# Reading a minibinder interface, swap by swap

The target is the phage gp6-like head-tail connector protein.

Target sequence: MEQITNDVLEQFKARMRITHSAEDDNLKRLLSFSISAIKSSCGPFDINGTEDTDQRAKELVFERTRYAYNDAVEYFEDNFLSDLTSLGISLITTTTTTMSEG

Starting binder sequence: QNLLEAFAEILDILDKVKDAEKDDQKEIFDVQLELARQLAAIGPGNPAASIRALQRYIRFLKRMLRKHRRKMRAKGIPPN

Backbone model:
């Protein structure tokens, strides 16, 4: 299970306008599951990374977590199919290009 | 054609089909997952096989782009 930093949690809470800490454990679980789901659909990334692909992946993690928080996760994939496909190709490009330079 | 050119072409076509019907978007996504598995199975020792897999995906994407454009024309929307 990946560790969710306090910074990532607080960024998500600010996005959702959540000002209390009563749900922090549940939000961390949802964020961790969403990170795993996006990695499974698209490929590896760093949730704390600064590359454009890391930032694009982070936006999808937050959107998936918002859908899960609102009991609507089954709608996330259909609404973001194009973004998920493009991120997946971009992440494959990085991996394949690194291998070919070897 | 080399690997970088193939990936650039794929991303260009994906941008042009980003507003395709959901069933077509789902098929594009599912076939991309298959491509990722194929590339992982091929590995770095056979770049010719990797290029062939990418070229197959490009041909699939071109078919999906033509399908998308036909549907847009039927609705009176200018193609990209």
């Amino acid at each position: 299970m990946e560790q969710i930093t306090n910074d990532v949690l607080e960024q998500f809470k600010a996005r959702m306008r959540i000002t209390h800490s009563a749900e922090d454990d549940n939000l961390k679980r949802l964020l961790s599951f969403s990170i795993s789901a996006i990695k499974s659909s698209c490929g590896p990334f760093d949730i704390n990374g600064t590359e454009d692909t890391d930032q694009r992946a982070k936006e999808l993690v937050f959107e998936r977590t918002r859908y899960a928080y609102n009991d609507a996760v089954e709608y996330f994939e259909d609404n973001f199919l194009s973004d998920l496909t493009s991120l997946g190709i971009s992440l494959i490009t990085t991996t394949t290009t690194t291998m070919s330079e070897g | 054609q080399n690997l970088l050119e193939a990936f650039a072409e794929i991303l260009d076509i994906l941008d042009k089909v980003k507003d395709a019907e959901k069933d077509d978007q789902k098929e594009i996504f599912d076939v991309q997952l298959e491509l990722a598995r194929q590339l992982a199975a091929i590995g770095p020792g056979n770049p010719a096989a990797s290029i062939r897999a990418l070229q197959r995906y490009i041909r699939f994407l071109k078919r999906m782009l033509r399908k998308h454009r036909r549907k847009m024309r039927a609705k009176g929307i200018p193609p990209n």

Every structure and outcome here is a computed prediction, not a laboratory measurement.

## Trial 1: F29T

If F29T were made in the starting binder, would predicted binding suffer?

Result: Yes, severely. In the parent, meaning the best design so far, Phe29 on the binder's second helix nestles among target Ser41, Glu77, Leu81, Leu84 and Thr85. With threonine, no reliable bound arrangement emerges, probably because this small, polar side chain cannot cover the same surface. The starting binder remains the parent.

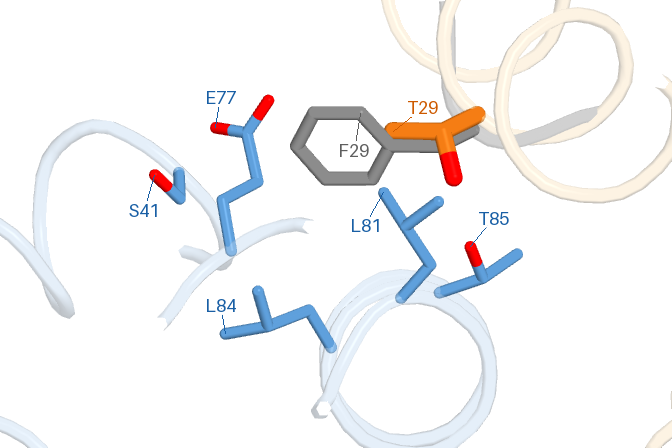
F29T laid onto the parent's pose, with the old side chain gray, the new one orange, and target Ser41, Glu77, Leu81, Leu84 and Thr85 blue. The close-ups each come from a single predicted structure, whose polar contacts are dashed; the discussion ignores those that don't recur across predictions.

## Trial 2: Q25E

Is Q25E a swap I'd regret ordering, going by predicted binding?

Result: Not really; it is about unchanged. Gln25, on the binder's second helix, rests against target Leu81. Glutamate finds no lasting partner, and the binder adopts a different pose. The glutamine contact seems dispensable, though the shift complicates the comparison. A tie leaves the parent in place.

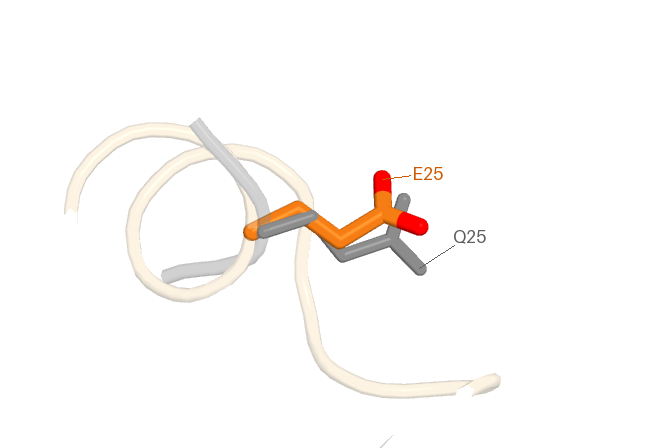
Q25E, with the old binder laid onto the new pose and no target residue near enough to draw.

## Trial 3: K26L

Is modelled binding preserved, improved, or reduced following K26L?

Result: Reduced. Lys26, on the binder's second helix, forms a salt bridge with target Glu77 and leans on Leu81. Leucine keeps the nonpolar contact but has no charge to offer the glutamate, which likely explains the decline.

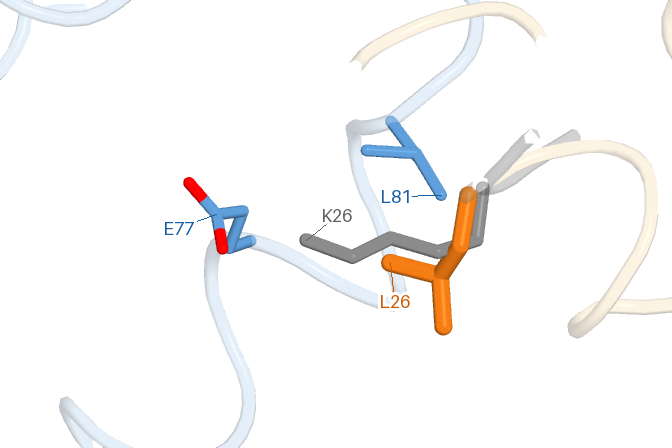
K26L beside target Glu77 and Leu81.

## Trial 4: L14G

Would you expect the L14G variant to bind more tightly or more loosely than the parent?

Result: More loosely, by prediction. Leu14, on the binder's first helix, covers target Thr85 and Ile89, whereas glycine only grazes Ile89. New contacts elsewhere, including binder Leu35 against target Ile92, do not compensate. Glycine removes nonpolar surface and may also loosen the helix.

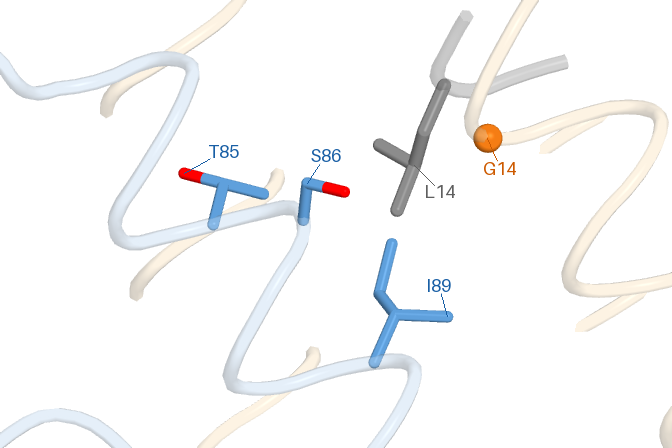
L14G with target Thr85, Ser86 and Ile89.

## Trial 5: F29M

Is the F29M variant predicted to be a poorer binder than the parent?

Result: Yes, far poorer. Methionine is hydrophobic, like the binder's original Phe29, yet the variant has no convincing placement on the target. A flexible chain apparently cannot stand in for a broad, rigid ring against target Leu81 and Leu84.

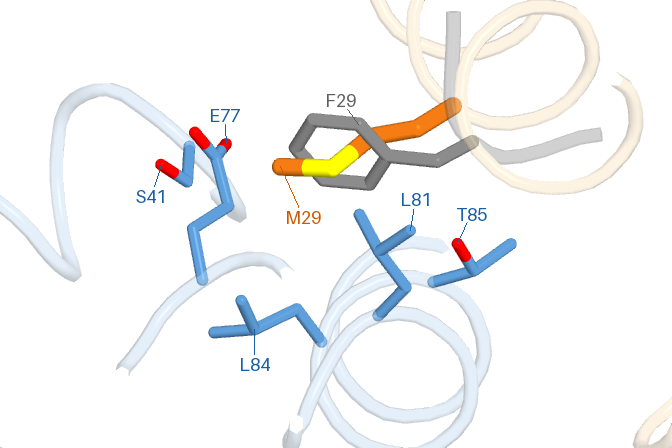
F29M among target Ser41, Glu77, Leu81, Leu84 and Thr85.

## Trial 6: Q25K

If Q25K were made, would computed binding suffer?

Result: No, it would hold about steady. Lysine's long hydrocarbon stem can lie against target Leu81 as glutamine does. Nearby, binder Lys22 trades its hydrogen bond to the backbone of target Asp78 for a salt bridge with that residue. There is no clear net benefit, so the parent stays.

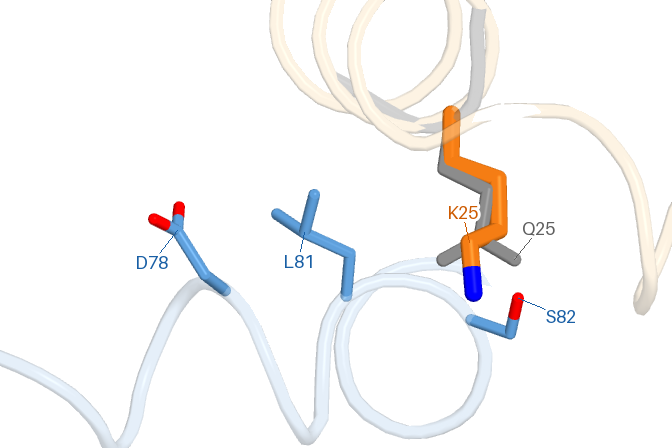
Q25K near target Asp78, Leu81 and Ser82.

## Trial 7: F29G

Would I regret ordering F29G, as far as predicted binding goes?

Result: Probably; it gets much worse. Glycine removes the whole side chain that spans target Ser41 and the helical surface around Leu81, and the binder's placement becomes uncertain. Together with threonine and methionine, this suggests that the binder's Phe29 ring is an anchor.

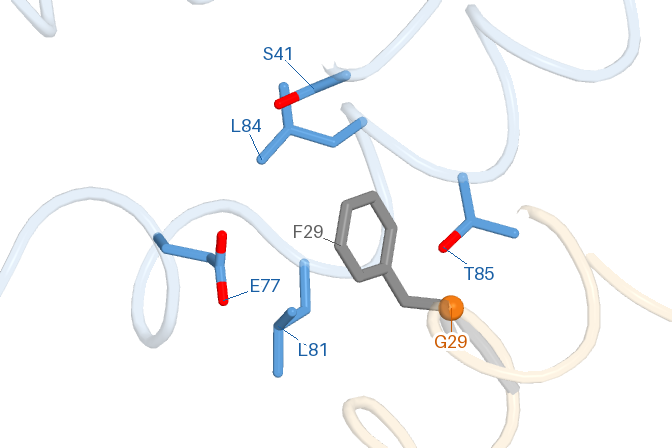
F29G laid onto the parent's pose, with target Ser41, Glu77, Leu81, Leu84 and Thr85.

## Trial 8: L3H

Does L3H preserve, improve, or reduce predicted binding?

Result: It roughly preserves it. Leu3, near the start of the binder's first helix, touches target Thr96, and histidine does the same. This peripheral contact seems to accept a more polar side chain, but the swap is not carried forward.

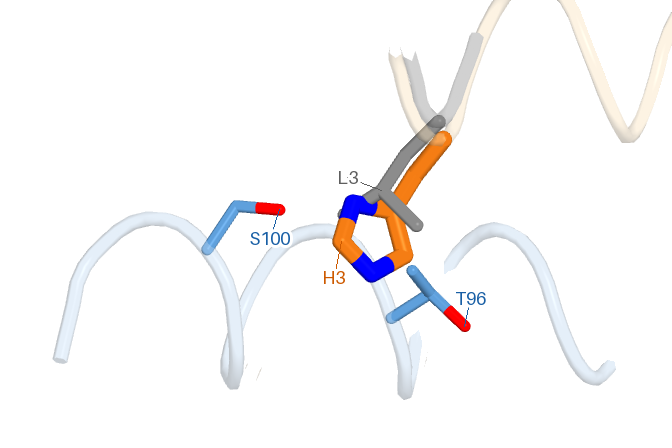
L3H with target Thr96 and Ser100.

## Trial 9: L33E

Is the L33E variant expected to bind less well than the parent?

Result: Yes, less well. Leu33, a helical turn beyond the binder's Phe29, sits against target Ser41. With glutamate, no dependable pose is found. Although serine is polar, tucking a charge beside it may cost more in lost hydration than it returns.

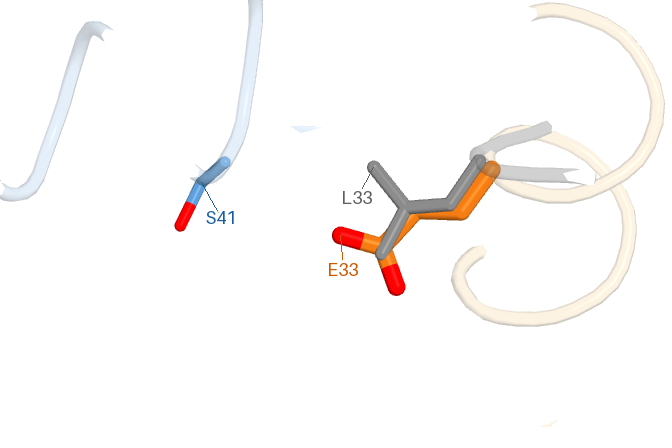
L33E beside target Ser41.

## Trial 10: L11F + K22Y

If L11F + K22Y were made, would modelled binding suffer?

Result: Yes, it would. On the binder's first helix, Phe11 keeps leucine's contact with target Ile89 and adds Ser90. On the second, Tyr22 hydrogen-bonds to target Asp78 and touches Leu81, replacing lysine's bond to the Asp78 backbone.

However, binder Lys26 loses its salt bridge to target Glu77, and binder Phe29 leaves target Thr85. The added rings may disturb more valuable contacts, though neither swap can be blamed individually.

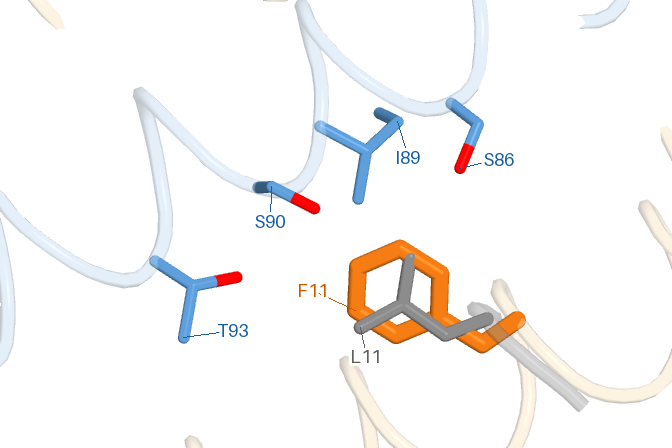
L11F with target Ser86, Ile89, Ser90 and Thr93.

## Trial 11: F7L

Is F7L something I'd regret ordering, judging by the prediction?

Result: No, computed binding improves greatly. Phe7, on the binder's first helix, meets target Ile92, Thr93 and Thr96. Leucine keeps Ile92 and Thr93, while binder Leu4 takes up Thr96. The backbone of binder Lys18, in a loop, also gains a hydrogen bond to target Ser82.

The smaller side chain plausibly lets the helix settle more comfortably, so fit can matter more than bulk. The F7L variant becomes the parent.

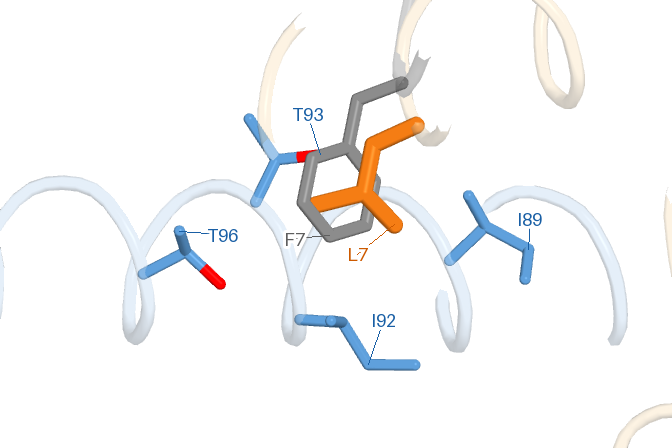
F7L with target Ile89, Ile92, Thr93 and Thr96.

## Trial 12: I28Y

Is predicted binding preserved, improved, or reduced following I28Y?

Result: Sharply reduced. Ile28, on the binder's second helix, only brushes target Thr85, yet tyrosine leaves the complex without a trustworthy pose. So faint a contact does not explain the drop; perhaps the ring has no room.

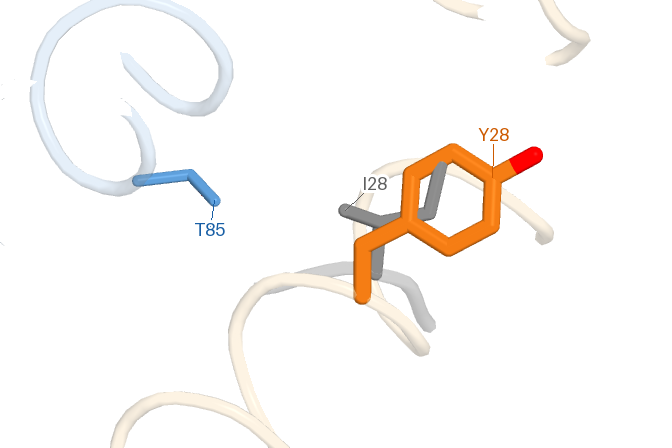
I28Y near target Thr85.

## Trial 13: K26L

With Leu7 now in the binder, should we expect K26L to tighten or loosen binding?

Result: Loosen it greatly, according to the prediction. Leucine again keeps target Leu81 and forfeits the salt bridge to Glu77. Binder Phe29 also loses target Glu77, and binder Lys18 loses its bond to target Ser82. The charge appears to matter in this parent too.

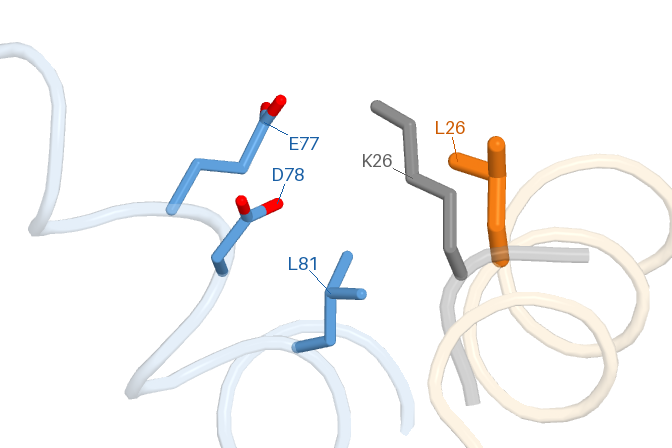
K26L with target Glu77, Asp78 and Leu81.

## Trial 14: K26R + I51L

Is the K26R + I51L variant modelled as a poorer binder than the parent?

Result: No, as a better one. Binder Arg26 keeps lysine's contacts with target Glu77 and Leu81 and adds a salt bridge to Asp78. Its broad, positively charged tip suits neighboring acids.

Position 51, on the binder's third helix, has no persistent target contact before or after. Arginine offers the more visible explanation, but neither swap is tested alone. Both pass into the new parent.

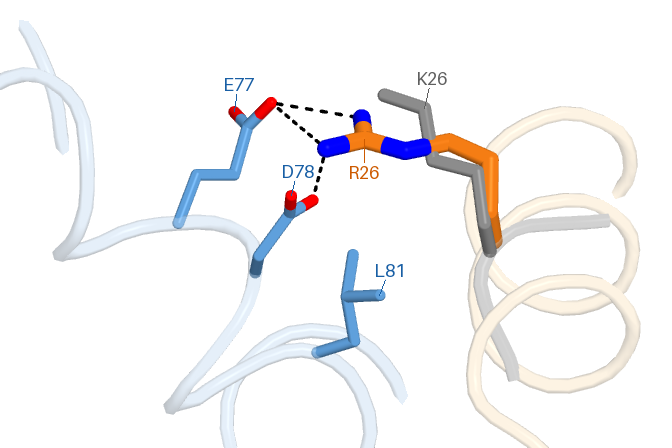
K26R with target Glu77, Asp78 and Leu81.

## Trial 15: L11Y + L39M

If L11Y + L39M were made, would predicted binding suffer?

Result: Yes, it would weaken. Binder Tyr11 retains target Ile89 and adds hydrogen bonding to Ser90. Met39, on the binder's second helix, touches target Ile92 as leucine does. Meanwhile, binder Leu4 and Leu7 lose target Thr96 and Ile92, respectively.

A ring at position 11 again accompanies local gains and losses elsewhere, although the paired swap leaves the cause open.

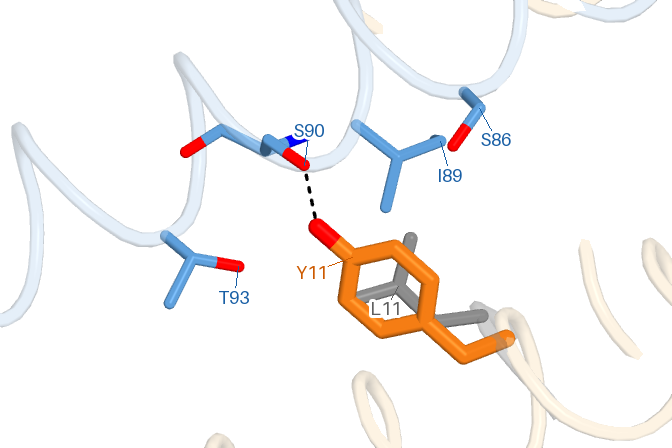
L11Y with target Ser86, Ile89, Ser90 and Thr93.

## Trial 16: L14E

Would the binding prediction make me regret ordering L14E?

Result: Probably; it is far worse. Binder Glu14 hydrogen-bonds to target Ser86 and still reaches Ile89, but gives up leucine's contact with Thr85. Binder Ile10 and Leu11 both come away from target Ile89. The charge seems to disrupt a hydrophobic cluster worth more than the new bond.

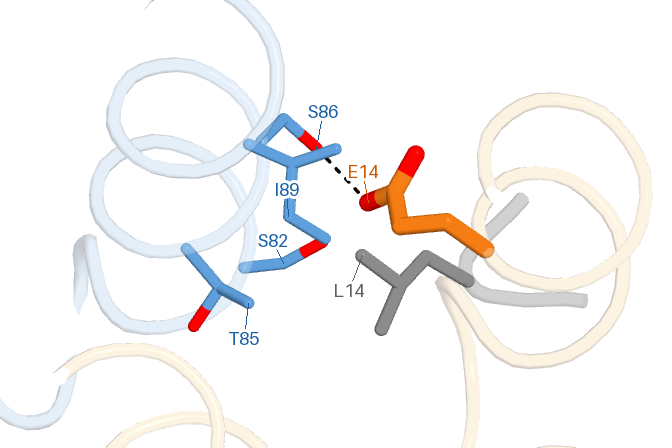
L14E with target Ser82, Thr85, Ser86 and Ile89.

## Trial 17: L14R

Can you tell whether the L14R variant is predicted to bind more tightly or more loosely than the parent?

Result: More loosely. Binder Arg14 keeps target Thr85 but loses Ile89, and binder Leu4, Leu7 and Lys18 also shed contacts. Since glycine and both charges fall short, position 14 appears to need leucine's nonpolar bulk.

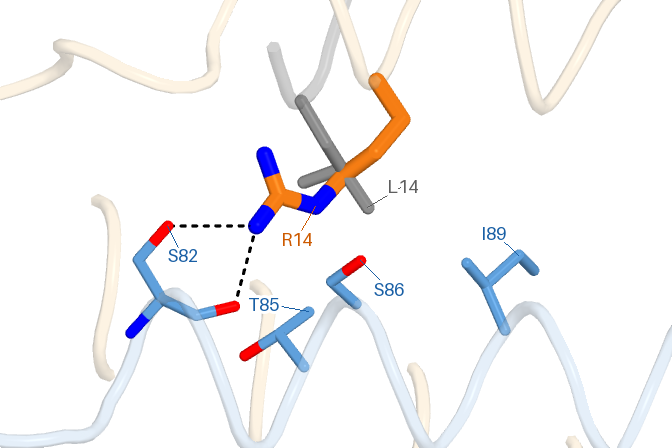
L14R with target Ser82, Thr85, Ser86 and Ile89.

## Trial 18: Q32Y

Is the Q32Y variant computed to be a poorer binder than the parent?

Result: No, a better one. Gln32, on the binder's second helix, lies against target Thr85 and Ile89. Tyrosine keeps both, covers target Gly88 and hydrogen-bonds to the backbone of target Ser41, which binder Phe29 no longer touches.

Glycine's lack of a side chain probably leaves room for the ring, whose hydroxyl can reach a backbone partner. Q32Y joins the parent.

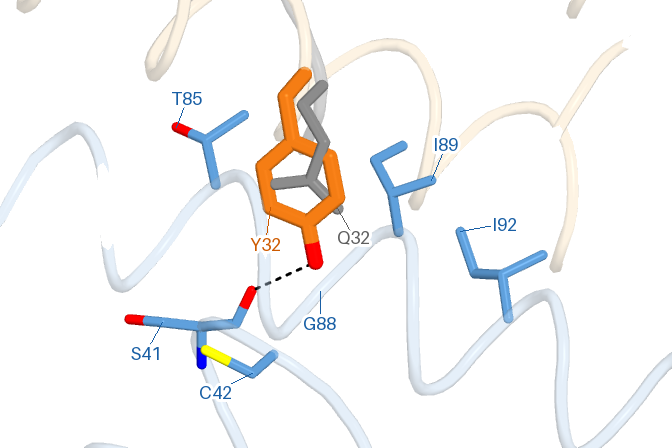
Q32Y with target Ser41, Cys42, Thr85, Gly88, Ile89 and Ile92.

## Trial 19: R26K + Y32K

If R26K + Y32K were made, would modelled binding suffer?

Result: Yes, heavily. Binder Lys26 holds target Glu77 and Leu81 but loses arginine's bridge to Asp78. Binder Lys32 keeps all of tyrosine's partners, including the backbone of target Ser41. Farther off, binder Leu4 loses target Thr96 and binder Lys18 loses target Ser82.

A flexible lysine may fill the space less well than a ring, but the swaps' effects cannot be separated. The parent stands.

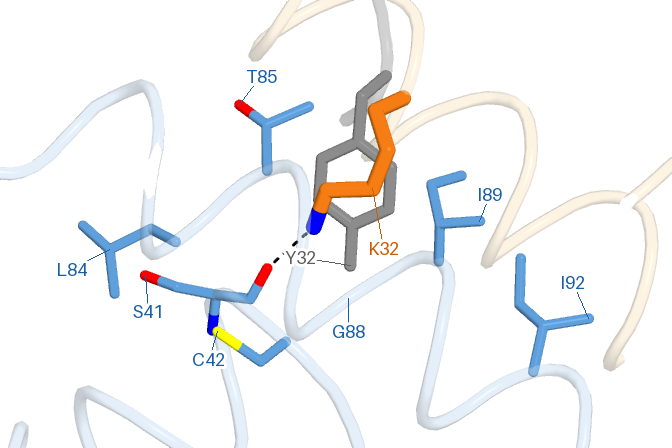
Y32K with target Ser41, Cys42, Leu84, Thr85, Gly88, Ile89 and Ile92.

## The best design: F7L + K26R + Q32Y + I51L

This design ranks far above the start in predicted binding, and its interface is modelled with confidence.

Final binder sequence: QNLLEALAEILDILDKVKDAEKDDQREIFDVYLELARQLAAIGPGNPAASLRALQRYIRFLKRMLRKHRRKMRAKGIPPN

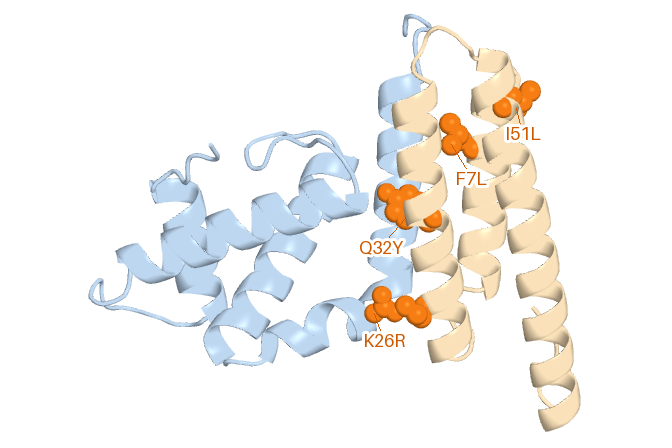
The whole final complex, with the target pale blue, the binder pale orange, and side chains that differ from the start as orange spheres.

## What this target wants from a binder

The predictions favor a well-fitted hydrophobic face along the target helix from Leu81 to Thr96. On the binder's first helix, that means moderate aliphatic side chains: leucine rather than phenylalanine at 7, against target Ile92 and Thr93, and leucines at 11 and 14 around target Ile89.

On the binder's second helix, they favor phenylalanine at 29, leucine at 33, and tyrosine at 32 to cover target Gly88 and reach the Ser41 backbone. Binder position 26 needs a positive charge facing target Glu77, and the best design's arginine also reaches Asp78. Binder positions 3 and 25 tolerate the swaps tried.

The predictions disfavor removing the binder's ring at 29 or charge at 26, placing glycine or a charge at 14, and introducing glutamate at 33 or tyrosine at 28. Aromatic residues at 11 are also suspect, though tested only alongside other swaps. An added hydrogen bond seems worthwhile only when the surrounding packing largely survives.